# A minibinder's interface with a RelE/StbE toxin

The target was a bacterial type II toxin-antitoxin system mRNA interferase toxin of the RelE/StbE family.

Target sequence: MKKSLSRIDYSKGFNKQLKKAPLSIKIALRQRLGLFIADQFHPQLNNHTLTGKYKGYRSINITGDWRAIYSEEKDAVIFELLGTHSQLYK

Starting binder: SEREIVAQMARELAQLRREYGADLPKETKLAIGREVYRLLIIESGGLSPEALARMERVFERFASQ

The predicted pose of the binder on its target:
């Protein structure tokens, strides 16, 4: 039985970080989101739950040390934050 | 330019198809194209109706392949 596709939303914080990101990160993010939609747990995404500060959220790798952090609801995935490891855990 | 943005979308979708393969359901391909489109709009602050129409044709071709 085919899996239904979740709606994807982007928070205001995510959008601000995306607009500021270097062009290479914008391109990489679009590629990783495409891969995420095709296979949410594709190994290249390193999709994993977070602990501590971001308990209850998940992370995917974009490129280098850039990460996108998202939460899940019943029918939606919400991308909340985009940044380098140091930006996210400072 | 808007022409370059549309061309970049087409190249990115083609790259994704090569990386993941051609066996995705059409609904999934449409979702991929739609999200790439949405991210480009967020980044660019909007596109003309002509550019939007060109982008729609790009995703329909991507989804139908």
């Amino acid at each position: 039985m085919k899996k239904s596709l979740s709606r994807i939303d982007y928070s205001k914080g995510f959008n601000k970080q995306l607009k500021k990101a270097p062009l290479s990160i914008k391109i990489a993010l679009r590629q990783r989101l495409g891969l995420f939609i095709a296979d949410q747990f594709h190994p290249q995404l390193n999709n994993h739950t977070l602990t501590g500060k971001y308990k209850g959220y998940r992370s995917i790798n974009i490129t280098g040390d850039w990460r996108a952090i998202y939460s899940e609801e019943k029918d939606a995935v919400i991308f909340e934050l985009l940044g380098t490891h140091s930006q996210l855990y400072k | 330019s808007e022409r370059e943005i549309v061309a970049q979308m087409a190249r990115e979708l083609a790259q994704l198809r090569r990386e993941y393969g051609a066996d995705l359901p059409k609904e999934t391909k449409l979702a991929i194209g739609r999200e790439v489109y949405r991210l480009l709009i967020i980044e660019s602050g909007g596109l003309s109706p002509e550019a939007l129409a060109r982008m729609e044709r790009v995703f329909e071709r991507f989804a139908s392949q």

All structures and binding effects described here were computed, not measured.

## Helix 1 and the following loop

Round 1 replaced Q to L at position 8 and E to R at position 12 of the binder, and computed binding went down sharply. Position 8 only grazed the target either way. E12, however, had formed a salt bridge with target R30 and a backbone hydrogen bond with target Q31. Arginine lost both and put like charges together, the likely cause of the drop.

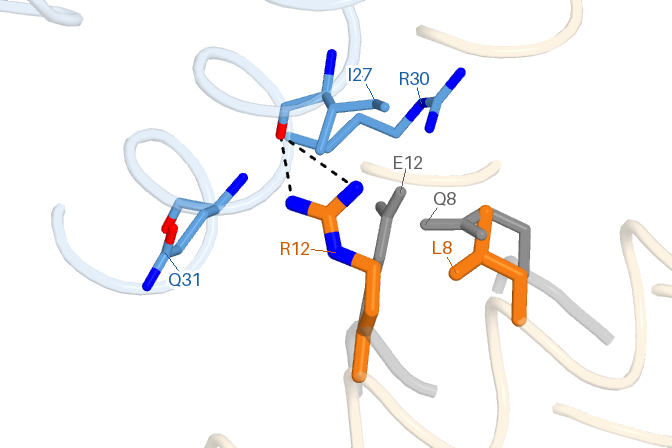
E to R at position 12 and Q to L at position 8 near target I27, R30 and Q31, with old side chains gray, new ones orange and target residues blue. The close-ups each come from a single predicted structure, whose polar contacts are dashed; only those that persist from model to model count as bonds in the text.

With L to Y at position 24 and R to E at position 38, round 2 scored far below the start. In the binder's loop, L24 had rested on target A38. In helix 2, R38 had lain against target Y10 and hydrogen-bonded to the target's I8 backbone. The variant could not be placed reliably, so its contacts were unknown.

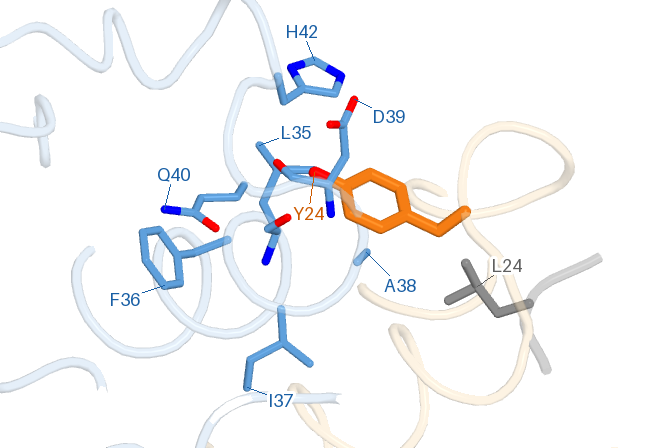
L to Y at position 24, overlaid on the earlier design's pose, near target I37, A38 and D39.

## Along helix 2

Round 3 paired E to I at position 35 with I to S at position 42 and also scored far below the start. Binder E35 had hydrogen-bonded to target Y10, while I42 had fitted against target Y10, N15 and L18. Small, polar serine might have given up that packing, but no dependable model of the complex emerged.

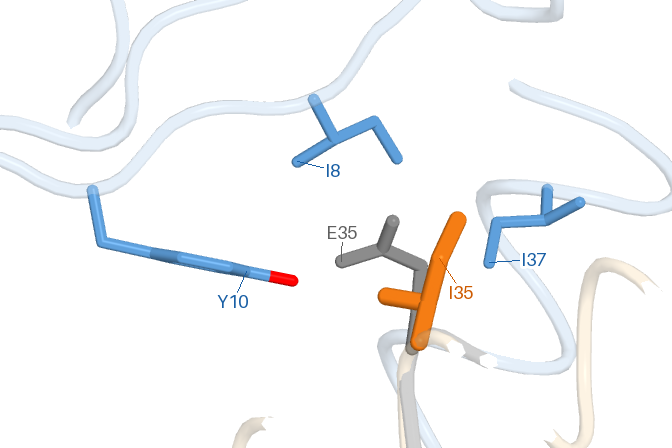
E to I at position 35, beside target I8, Y10 and I37.

In round 4, E to V at position 27 and E to Y at position 43 sent computed binding steeply down. Binder E27 had touched target L5, and E43 had made another salt bridge to target R30. Uncharged tyrosine cannot form that bridge, a plausible explanation, although the variant's placement was uncertain.

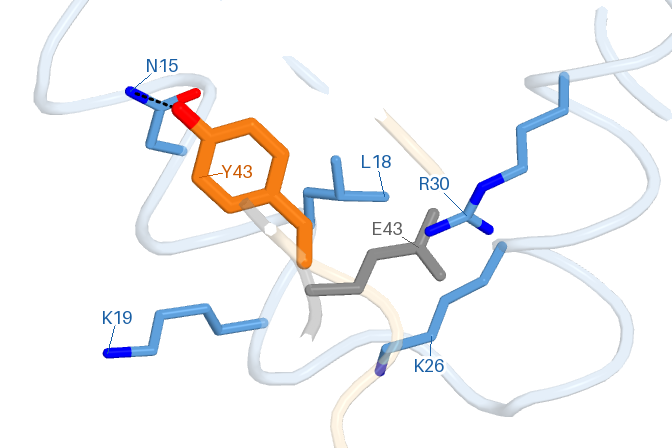
E to Y at position 43, with target L18, K26 and R30.

Round 5, A to L at position 31 with Y to M at position 37, scored above the start and became the current lead. Alanine had hardly reached target L5 and I37, whereas leucine nestled against both. Binder position 37 made no lasting target contact either way. The added hydrophobic packing may have helped, but the two replacements were not tested separately.

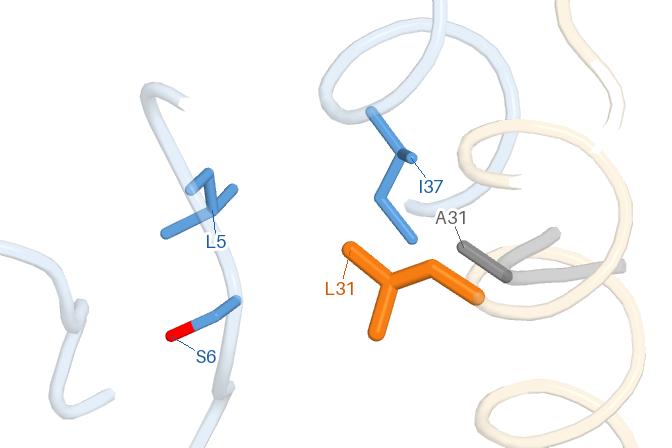
A to L at position 31, next to target L5, S6 and I37.

Round 6 brought L to V at position 39 and E to Y at position 43, and scored far below the current lead. Binder L39 had sat against target Y10, R30 and L33, which the shorter valine only skimmed. Y43 kept contact with target K26 but lost target L18 and the R30 salt bridge. Either loss could have mattered.

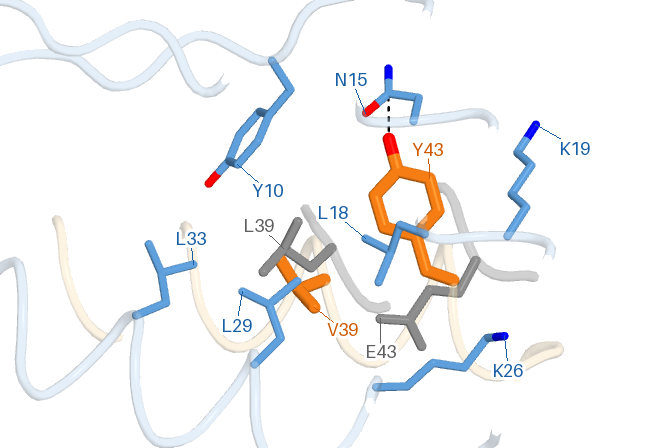
L to V at position 39 and E to Y at position 43, among target Y10, L18, K26 and L33.

## Across both contact helices

Round 7 combined L to F at position 16 with L to A at position 31, and computed binding went up. In helix 1, L16 had met target Q31 and G34, while F16 covered G34 and L35. Glycine has no side chain, so that patch may suit a flat ring. Binder Y20 also gained a hydrogen bond to target Q44, though position 31 gave up its packing. The current lead now carried F16 and M37, with A31 restored.

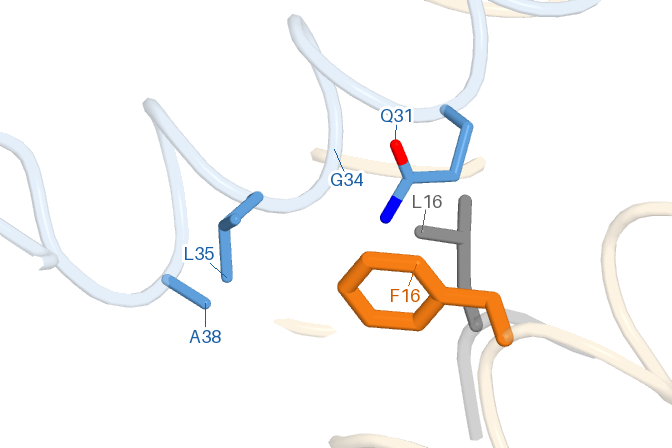
L to F at position 16, by target Q31, G34, L35 and A38.

After E to A at position 12 and E to K at position 35 in round 8, computed binding went far down. The binder's E12 had paired with target R30, and its E35 had hydrogen-bonded to target Y10. No trustworthy structure resulted, but removing two acids and adding a base probably suited this arginine- and lysine-rich surface poorly.

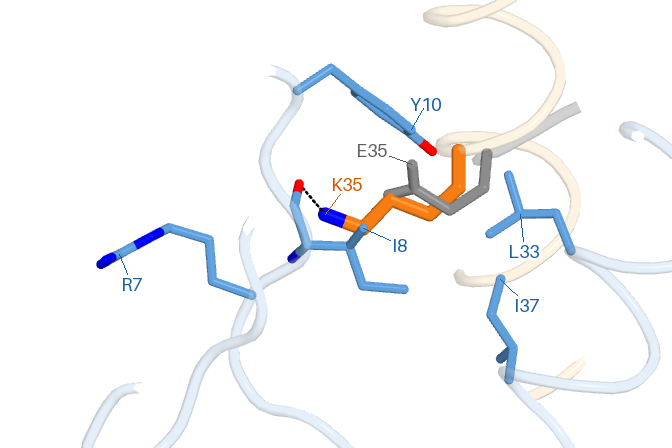
E to K at position 35, near target R7, I8, Y10 and I37.

Round 9 tried E to K at position 19 and V to E at position 36, scoring far below the current lead. Position 19 lost only a faint contact with target Q31. Binder V36 had leaned on target R30, which glutamate scarcely touched. An opposite charge nearby apparently did not guarantee a salt bridge.

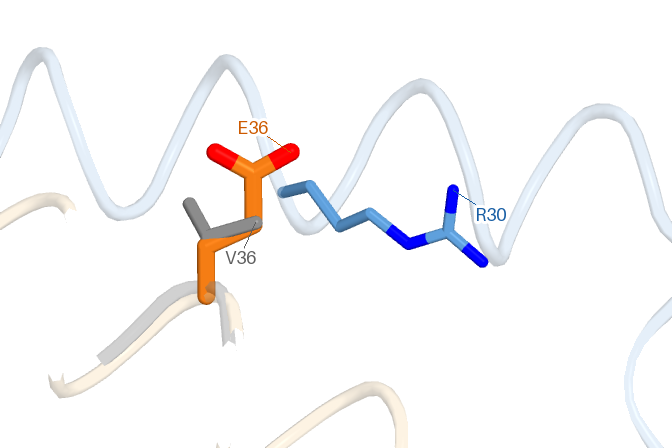
V to E at position 36, beside target R30.

F to W at position 16 and L to A at position 40 put round 10 below the current lead. Tryptophan kept the contacts with target G34 and L35, reached A38 and hydrogen-bonded to the Q31 backbone. Alanine, meanwhile, lost L40's packing against target R30. That loss may have outweighed the new contacts, or the larger ring may have fitted less comfortably.

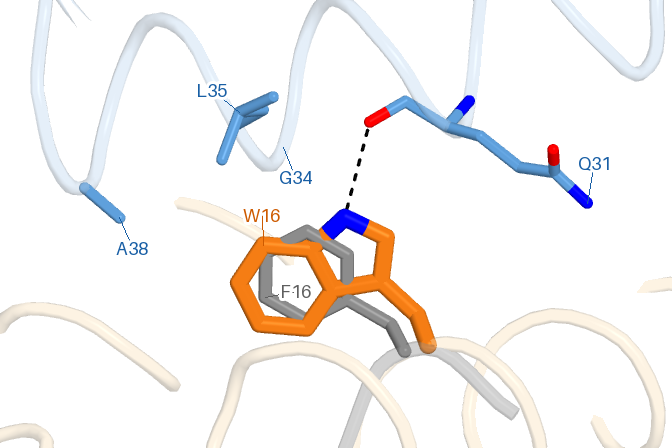
F to W at position 16, with target Q31, G34, L35 and A38.

Round 11, Y to K at position 20 and A to L at position 31, left computed binding essentially unchanged, and neither replacement was kept. Lysine still lay against target L35 but lost the hydrogen bond to target Q44, while leucine settled on target I37. The effects were either small or offsetting.

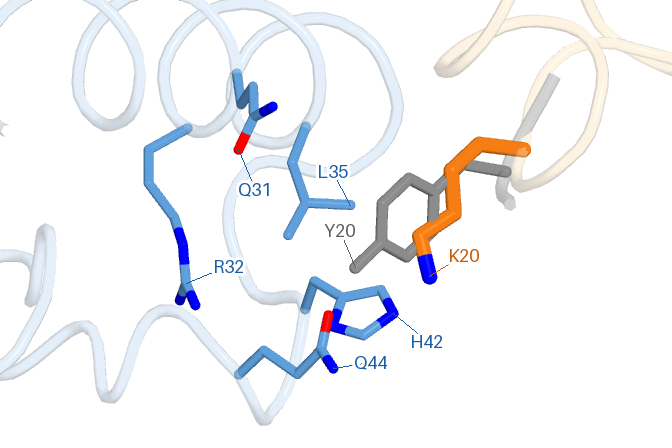
Y to K at position 20, near target L35, H42 and Q44.

In round 12, F to Y at position 16 came with E to F at position 43, and computed binding went down heavily. Binder Y16 gained hydrogen bonds to the target backbone at R30, Q31 and G34 but left target L35. F43 touched target K19 and K26 without the R30 salt bridge, whose loss was again a likely contributor.

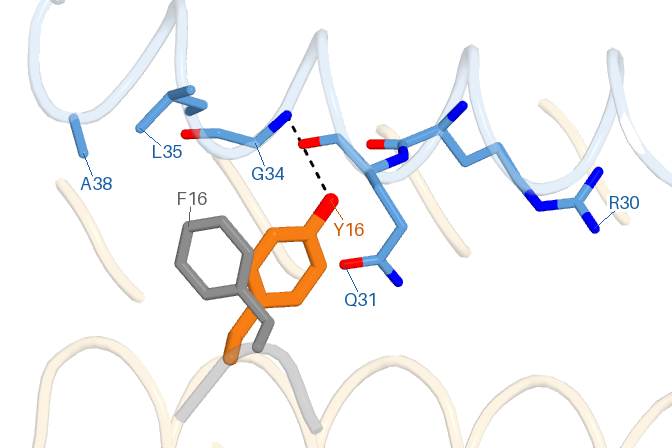
F to Y at position 16, alongside target R30, Q31, G34 and L35.

Round 13 introduced Y to E at position 20 and S to A at position 64, and scored about level with the current lead, which stayed. Like lysine, glutamate kept contact with target L35 and lost target Q44, suggesting that hydrogen bond was dispensable. Position 64, in helix 3, had no stable target contact before or after.

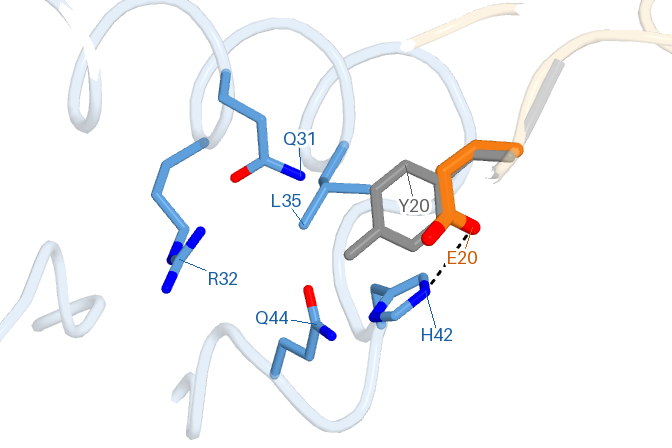
Y to E at position 20, by target R32, L35 and Q44.

## The face around target Y10 and R30

With F to L at position 16 and I to Y at position 42, computed binding went down in round 14. Leucine traded target L35 for Q31. Binder Y42 hydrogen-bonded to the target's N15 backbone and reached K19, but abandoned target Y10 and L18. Both replacements surrendered hydrophobic contacts, which may explain the decline.

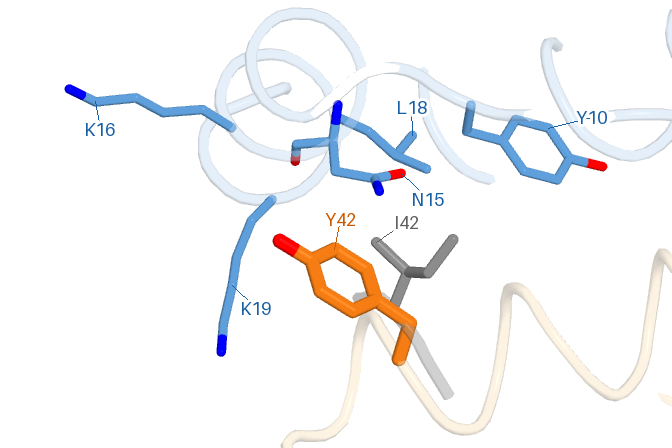
I to Y at position 42, among target Y10, N15, L18 and K19.

Round 15 joined E to M at position 35 with F to I at position 59 and scored above the current lead, so both were kept. Binder E35 had touched target I8 and I37 and hydrogen-bonded to Y10. Methionine instead lay against target R30, L33 and I37, a largely nonpolar patch that plausibly suited its flexible, uncharged chain. Position 59 in helix 3 made no persistent target contact, though an indirect contribution remained possible.

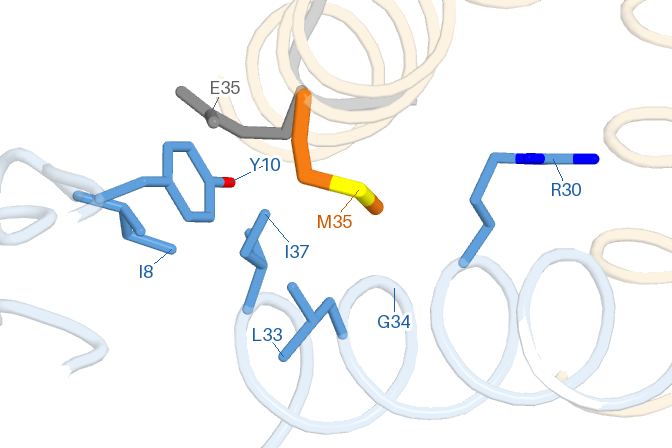
E to M at position 35, with target Y10, R30, L33 and I37.

Round 16, L to V at position 39 and E to F at position 43, scored far below the current lead. Binder L39 had fitted among target Y10, L18, L29 and R30, and E43 had bridged to that same arginine. The variant's binding mode was unresolved, but losses like those in round 6 seemed likely.

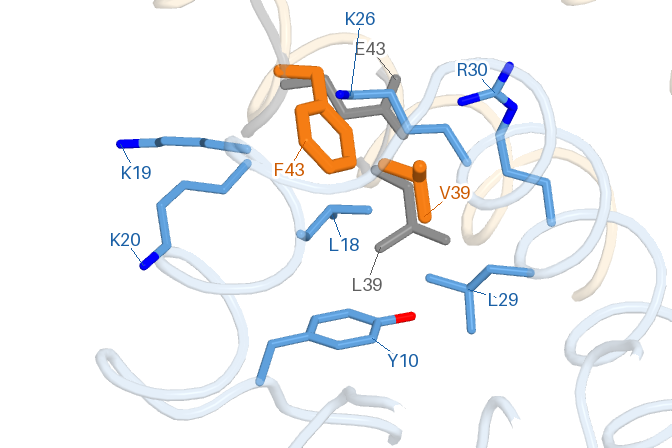
E to F at position 43 and L to V at position 39, overlaid on the earlier design's pose, near target Y10, L18, K26 and R30.

## The whole interface

The best design came from round 15 and scored far above the start, with a confidently predicted interface. It carried L to F at position 16, E to M at position 35, Y to M at position 37 and F to I at position 59.

Final binder: SEREIVAQMARELAQFRREYGADLPKETKLAIGRMVMRLLIIESGGLSPEALARMERVIERFASQ

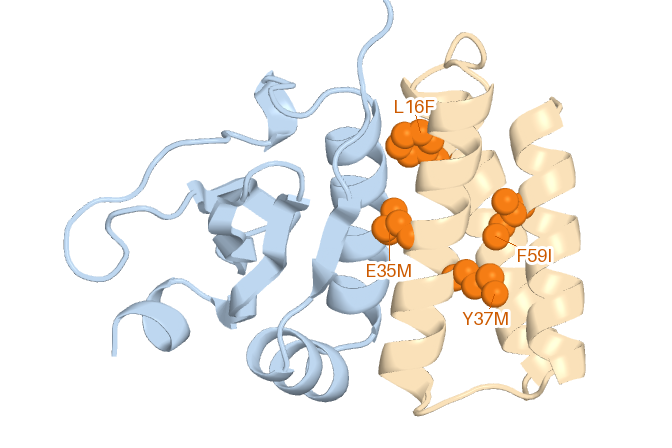
The final complex, with the target pale blue, the binder pale orange and side chains that differ from the start as orange spheres.

Because replacements came in pairs, preferences at single positions remained inferences. The predictions favored glutamates at binder positions 12 and 43, both bridging to target R30, with nonpolar V36, L39 and L40 packed around it. They also favored phenylalanine at 16 over target G34 and L35, methionine at 35 against target L33 and I37, and isoleucine at 42 against target Y10 and L18. Binder L24, T28, I32 and R38 supplied further packing, while positions 20 and 31 appeared tolerant.

The predictions disfavored designs that removed either bridging glutamate, shortened L39 or L40, or placed a charge at 36 or a polar group at 42. Extra hydrogen bonds from larger aromatic side chains were not enough to raise computed binding when packing or a salt bridge was lost alongside them.